Nanobody variants against a Microvirga DUF507 domain-containing protein

The target was a DUF507 domain-containing protein from Microvirga, or possibly one domain of it: MPKQSHPPYRMYSPSLDAMMREVLHTLGDIAFANEVELEKVEESVRDPDLRESIKDKIRTAHQQRRQPYVDLLETLRRQQHRQSFAA

Starting nanobody (numbered sequentially, not by an antibody scheme): QVQLQESGGGLVQPGGSLRLSCAASGYTSEFFIDNWVRQAPGEGREWVSGISWNDDSTYYADSVKGRFTIARDNVKNTLYLLMDSLKSDDTAVYYCARYDLDLGTLTEFFYWGQGTQVTVSS

Predicted structure:
């Protein structure tokens, strides 16, 4: 295991840091798609009770879709933290 | 929390160039992606480009690759979109947006600016 006084290289592996960026980008894509879907429902469904019911289903699906990536990001962050501790 | 304000839009001829800016203020967590999103008249929002919190990764929609460049100036807290070789299909309102994930609370936030109009016409 390398030891170095220049933290960015030795504190974080390039592949770990790159994976965290890709996971966060994926979470952002999921969140963007959710925003677009909610906007479409707001614009197209006139009945207020039906509109809110559909939006609630969309919000629930969003939480289910995002959760594995949030869990992965937490795992990668803990691994990153363990590596930075050695510095 | 985060406030975003776009500027730099305008009228430009096809083949021209334009630089959009997005001033960011307020508090954010350690992990975020800054994005440009556009919306053409009568269409839904289209993601254009993104950049990671540490500037090491940039992302582009296929429709803008090679013509647009995303950048951030962390000293000025300003996000940029450098647009070259503009086409009429690029006409849209451009929004900056920040996807922020606070790992301490597991709470996500998507912050939007108010938009700036880009019009490409001869």

All structures and binding effects here are model predictions, and experiments might show something different.

1. The first design changed Phe110 to Tyr in the nanobody's CDR3. With this edit, the target was predicted to be held more tightly than by the starting nanobody. Phe110 had rested against target Ala31 and Phe32. Tyrosine kept both contacts and also reached target Glu35, which gained a hydrogen bond from the binder's Trp112. A ring with a polar tip probably suited this boundary between nonpolar and acidic surface. The design became the reference, meaning the best so far and the basis for further edits.

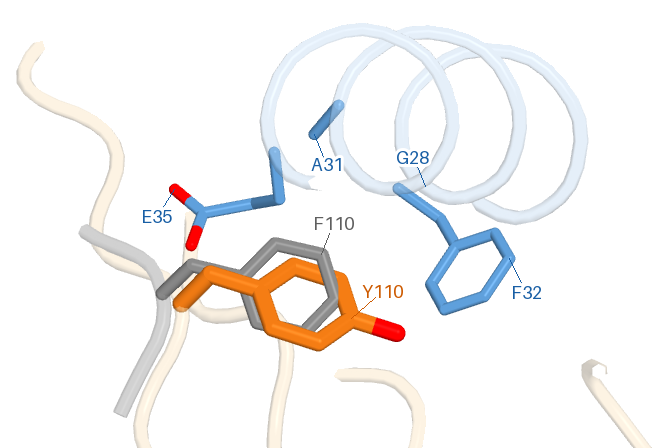
Phe110 to Tyr, with the old side chain in gray, the new one in orange, and target Gly28, Ala31, Phe32 and Glu35 in blue. Here and below, any dashes link polar atoms that lie close in one sampled model; a bond that most other predictions lack is treated as absent in the text.

2. The thing to know about Asn54 to Asp, in CDR2, was that it weakened the predicted interaction with the target. Asn54 had only grazed target Arg21. Aspartate formed a salt bridge with that arginine but also sat near the like charge of target Asp17. Elsewhere, binder Tyr59, Leu101 and Tyr110 lost their packing against target Glu22, Leu24 and Phe32, respectively. With Asp56 already in the same binder loop, another negative charge may have cost more than the salt bridge returned. The reference was kept.

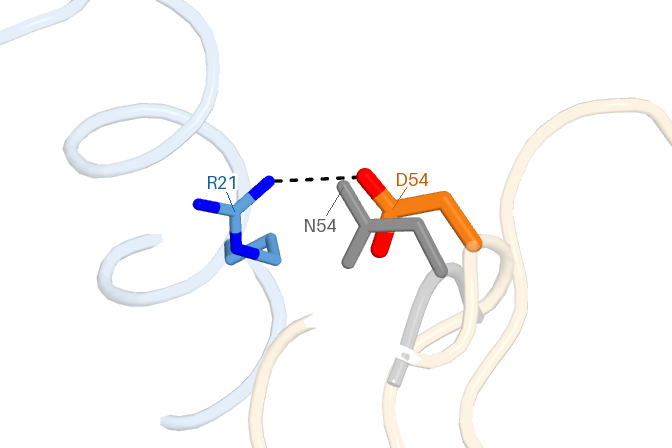
Asn54 to Asp, shown with target Arg21.

3. This design combined Ser57 to Asp in CDR2 with Leu106 to Ile in CDR3. In terms of predicted binding, the pair was a step backward from the reference. Asp57 replaced serine's hydrogen bond to target Arg21 with a salt bridge, but lay close to the acidic target Glu22. Ile106 touched target Val70 and Glu74, as leucine had. Binder Trp47 and Tyr59 no longer lay against target His25 and Glu22, respectively. Repulsion at position 57 was a plausible cause, though neither edit was tested alone. Both were dropped.

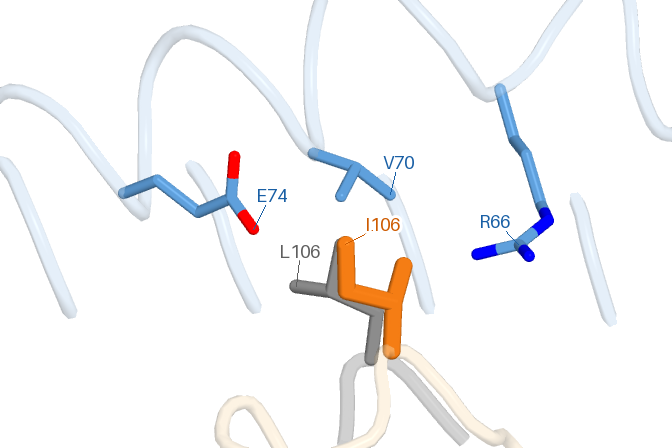
Leu106 to Ile, shown with target Arg66, Val70 and Glu74.

4. With Tyr59 changed to Leu in CDR2, the target was expected to be held far more weakly. Tyrosine had lain against target Glu22 and His25 and hydrogen-bonded to Glu22, whereas leucine kept only the His25 contact. Binder Ser57 switched its hydrogen bond from target Arg21 to His25, and binder Trp47 lost its packing against that histidine. The site appeared to need the reach and hydroxyl of tyrosine, both of which leucine lacks. Tyr59 stayed.

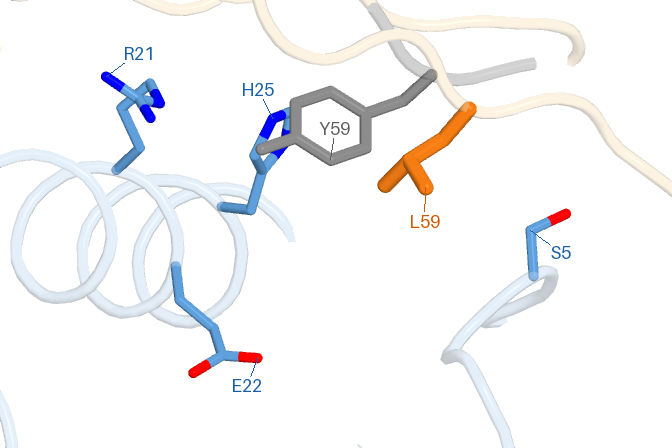
Tyr59 to Leu, shown with target Arg21, Glu22 and His25.

5. Two CDR1 edits came together, Phe31 to Lys and Phe32 to Met. The main point about them was that they greatly weakened the modelled interaction. In the reference, binder Phe31 sat against target Met20, Leu24 and Arg77, while binder Phe32 only brushed Leu24. The variant could not be placed reliably on the target, so its contacts were unknown. Putting a positive lysine beside nonpolar residues and an arginine was the likelier problem, but the design did not separate the edits. Neither was kept.

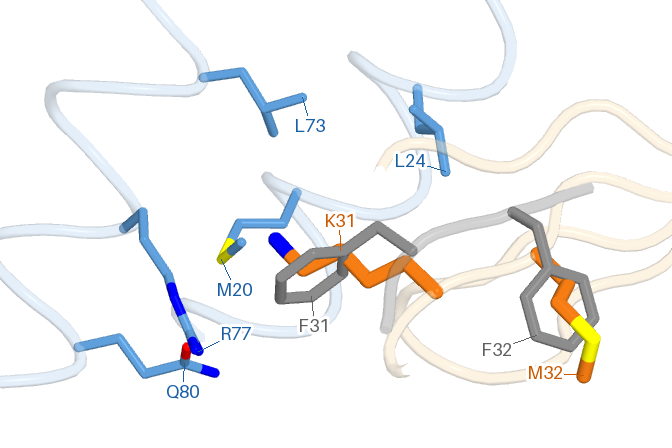
Phe31 to Lys and Phe32 to Met, with the variant laid onto the earlier design's pose beside target Met20, Leu24, Leu73 and Arg77.

6. This design paired Asn54 to Asp with Asp56 to Gly, both in CDR2. For computed binding, it was an improvement over the reference. Asp54 took over the packing and salt bridge that Asp56 had made with target Arg21. Gly56 hardly touched the arginine, and binder Ser57 lost its hydrogen bond to it. The only difference from design 2 was at position 56, which suggested that Asp54 was useful once the neighboring acid was gone. Both edits were carried into the new reference.

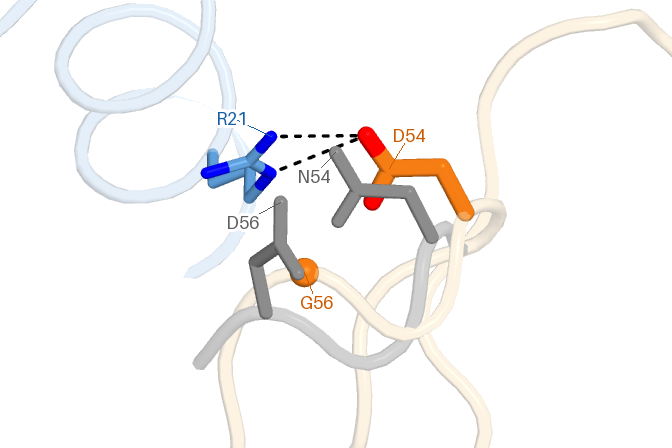
Asn54 to Asp and Asp56 to Gly, shown with target Arg21.

7. When Ser52 was changed to Glu in CDR2, the predicted hold on the target became far weaker. Glutamate kept serine's contact with target Arg21 and added a salt bridge, and a backbone hydrogen bond appeared between binder Leu106 and target Arg66. However, binder Asp54, Trp47 and Arg45 lost their packing against target Arg21, His25 and Phe32, respectively. The longer, charged side chain may have crowded the site and competed with Asp54 for the arginine. The edit was discarded.

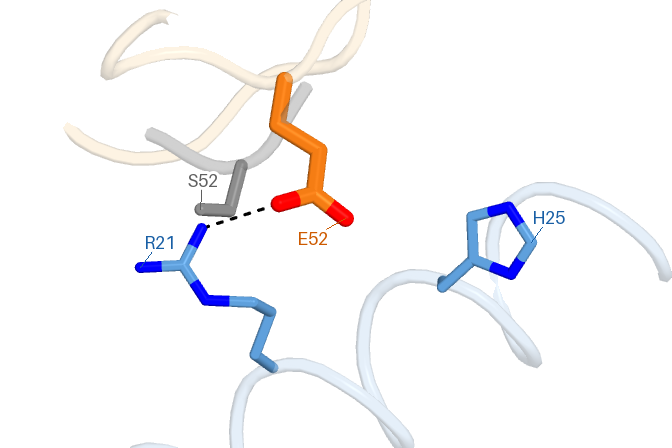
Ser52 to Glu, shown with target Arg21 and His25.

8. What mattered about Leu106 to Gln, in CDR3, was that it strengthened the predicted interaction. Leucine had simply leaned on target Glu74. Glutamine hydrogen-bonded to target Gln67 and Glu74, rested against Val70 and had a backbone hydrogen bond with Arg66. Binder Leu103 also gained contact with Glu74. This stretch of target helix is largely polar, so an amide able to donate and accept hydrogen bonds probably fitted better than a hydrocarbon. This design became the reference.

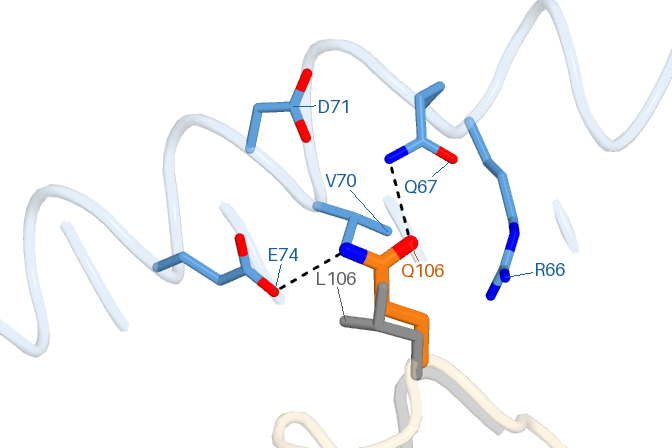
Leu106 to Gln, shown with target Arg66, Gln67, Val70 and Glu74.

9. In terms of modelled binding, Tyr99 to Asp in CDR3 was a large step backward from the reference. Tyrosine had covered a nonpolar patch formed by target Leu24, Leu27, Gly28 and Ala31. No dependable pose emerged for the variant. Small residues such as glycine and alanine leave room on a helix for a broad ring, and a short, charged aspartate would presumably fill that space poorly and be costly to bury. Tyr99 was retained.

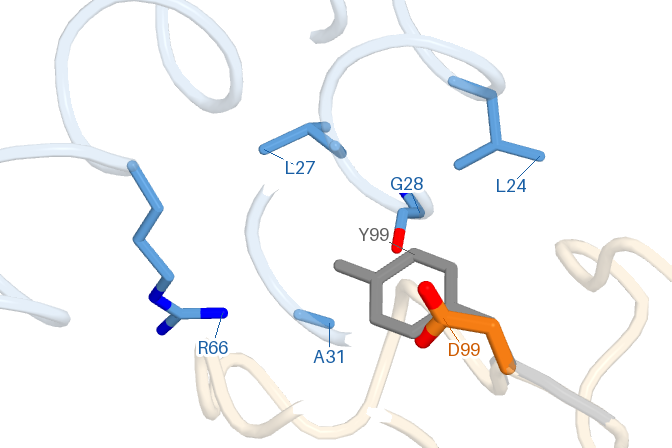
Tyr99 to Asp, with the variant laid onto the earlier design's pose beside target Leu24, Leu27, Gly28 and Ala31.

10. With Tyr99 to Phe and Leu103 to Ser made together in CDR3, the target was predicted to be held much more weakly. Phe99 still met target Leu24 and Leu27 but no longer Gly28 or Ala31. Leu103 had nestled against target Leu73, Glu74 and Arg77, whereas serine found no lasting contact. The nanobody shifted on the target, its Asp54 losing packing against Arg21 and its Gln106 losing the hydrogen bond to Glu74. The missing tyrosine hydroxyl, the missing leucine bulk or both could have been responsible. The reference stood.

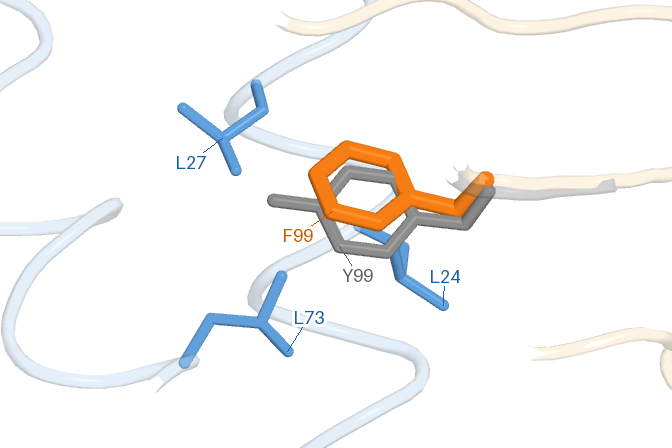
Tyr99 to Phe, with the old binder laid onto the new pose beside target Leu24, Leu27 and Leu73.

11. The thing to note about Ile33 to Val, in CDR1, was that it left the computed interaction about the same. Both side chains touched target Leu24, so the extra carbon of isoleucine seemed to add little at this nonpolar contact. The reference kept Ile33.

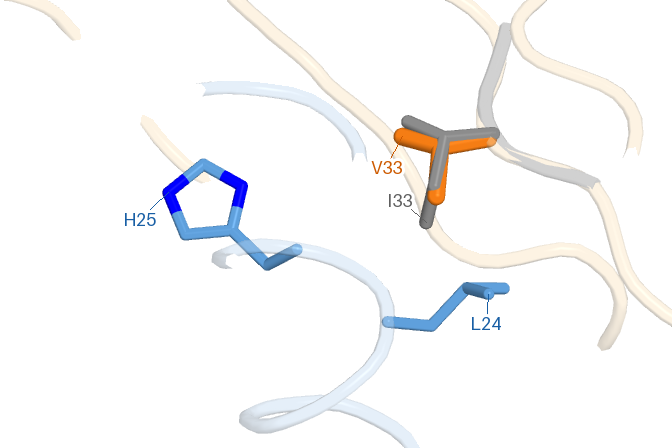
Ile33 to Val, shown with target Leu24 and His25.

12. For predicted binding, Leu101 to Ile in CDR3 was neither a clear gain nor a clear loss. Leucine had contacted target Leu24, while isoleucine met target Val70 instead, and binder Phe31 also lost its packing against Leu24. The new nonpolar contact may have roughly offset those lost. The edit was not carried forward.

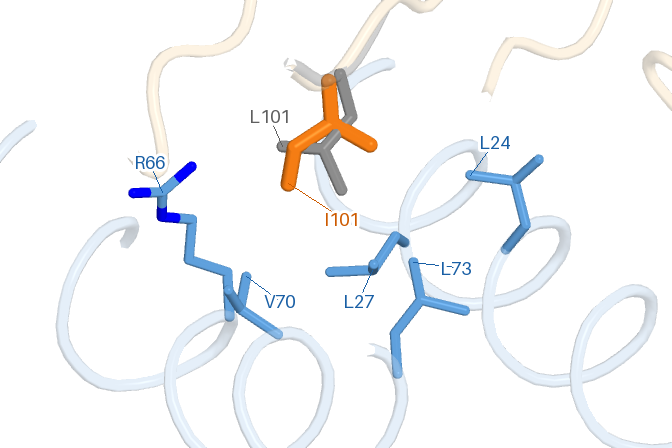
Leu101 to Ile, shown with target Leu24, Leu27, Val70 and Leu73.

13. With Glu108 changed to Asp in CDR3, the target was expected to be held about as tightly as before. The shorter acid kept the packing and salt bridge with target Arg66 but gave up glutamate's packing and hydrogen bond with target His62. This suggested that the charge pairing mattered more than reaching the histidine. Glu108 remained in the reference.

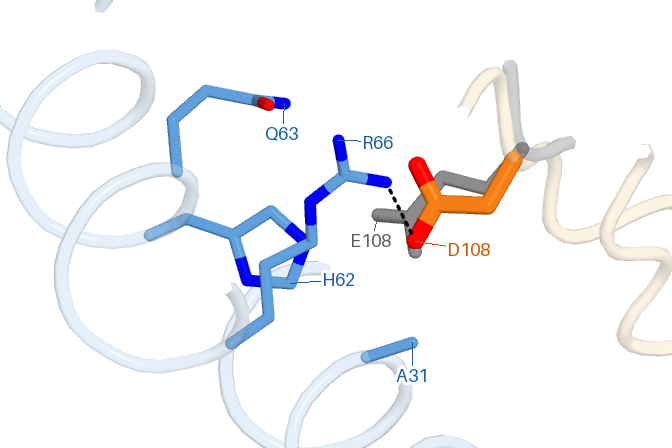
Glu108 to Asp, shown with target His62, Gln63 and Arg66.

14. The main point about Ile33 to Phe, in CDR1, was that it made little difference to the modelled interaction. The ring kept the contact with target Leu24 and extended to His25, but binder Trp47 lost its own contact with that histidine, perhaps cancelling any benefit. Together with design 11, this implied that the position accepted nonpolar side chains of quite different sizes. The reference was unchanged.

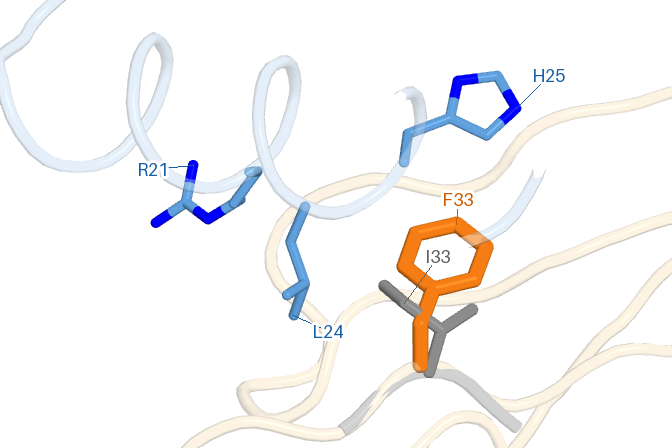
Ile33 to Phe, shown with target Arg21, Leu24 and His25.

15. In terms of computed binding, Phe32 to Tyr in the binder's CDR1 was about level with the reference. Either ring made only glancing contact with target Leu24, so the added hydroxyl apparently had little to engage on the target. The binder kept Phe32.

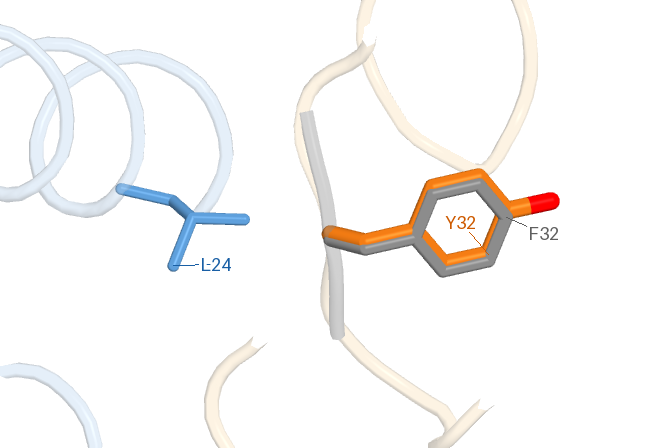
Binder Phe32 to Tyr, shown with target Leu24.

16. When Gly56 was changed to Gln in CDR2, the predicted hold on the target stayed about the same. Glutamine settled against target Arg21, which glycine had scarcely reached, while binder Glu108 lost its packing against target His62. Since another uncharged residue served about as well, the gain in design 6 probably did not depend on glycine's flexibility. The edit was not adopted.

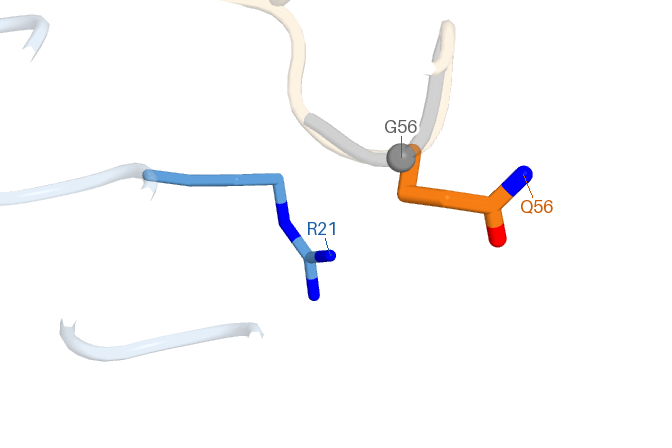
Gly56 to Gln, shown with target Arg21.

The best design overall was design 8, carrying Asn54 to Asp, Asp56 to Gly, Leu106 to Gln and Phe110 to Tyr. It was predicted to bind far better than the starting nanobody, and its interface was modelled with confidence.

Final sequence: QVQLQESGGGLVQPGGSLRLSCAASGYTSEFFIDNWVRQAPGEGREWVSGISWDDGSTYYADSVKGRFTIARDNVKNTLYLLMDSLKSDDTAVYYCARYDLDLGTQTEFYYWGQGTQVTVSS

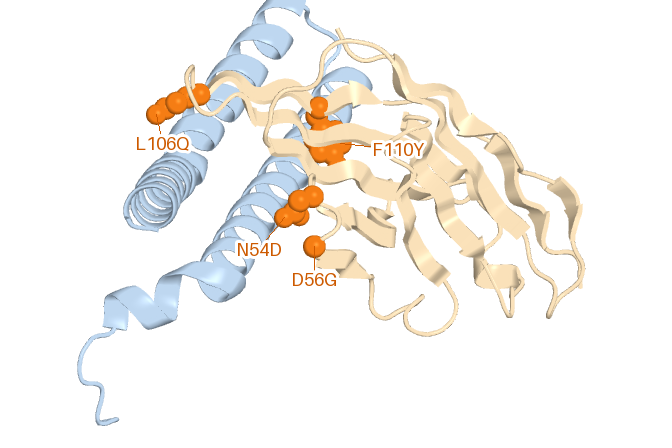
The whole final complex, with the target in pale blue, the binder in pale orange and the side chains that differ from the start as orange spheres.

The predictions favored a binder that covered the nonpolar faces of the target's helices with aromatic and aliphatic side chains. Binder Phe31, Ile33, Trp53, Tyr99 and Leu101 gathered around target Leu24, and binder Leu103 lay against target Leu73, Glu74 and Arg77. Framework residues Val37, Arg45, Trp47 and Trp112, none of them edited, surrounded target Phe32. Where this surface met polar residues, hydrogen-bonding side chains were preferred: Tyr59 by target Glu22, Tyr110 by target Glu35, and Gln106 by target Gln67 and Glu74.

For charge, the predictions favored a single CDR2 acid facing target Arg21, best at position 54 with an uncharged residue at 56, and either acid at 108 facing target Arg66. Binder positions 32, 33 and 101 tolerated the aromatic or nonpolar alternatives tried. The predictions argued against extra acids around target Arg21, even ones that formed salt bridges, and against leucine at 59 or aspartate at 99. On the less certain evidence of paired edits, they also argued against replacing binder Phe31 or Leu103 with a charged or small polar residue.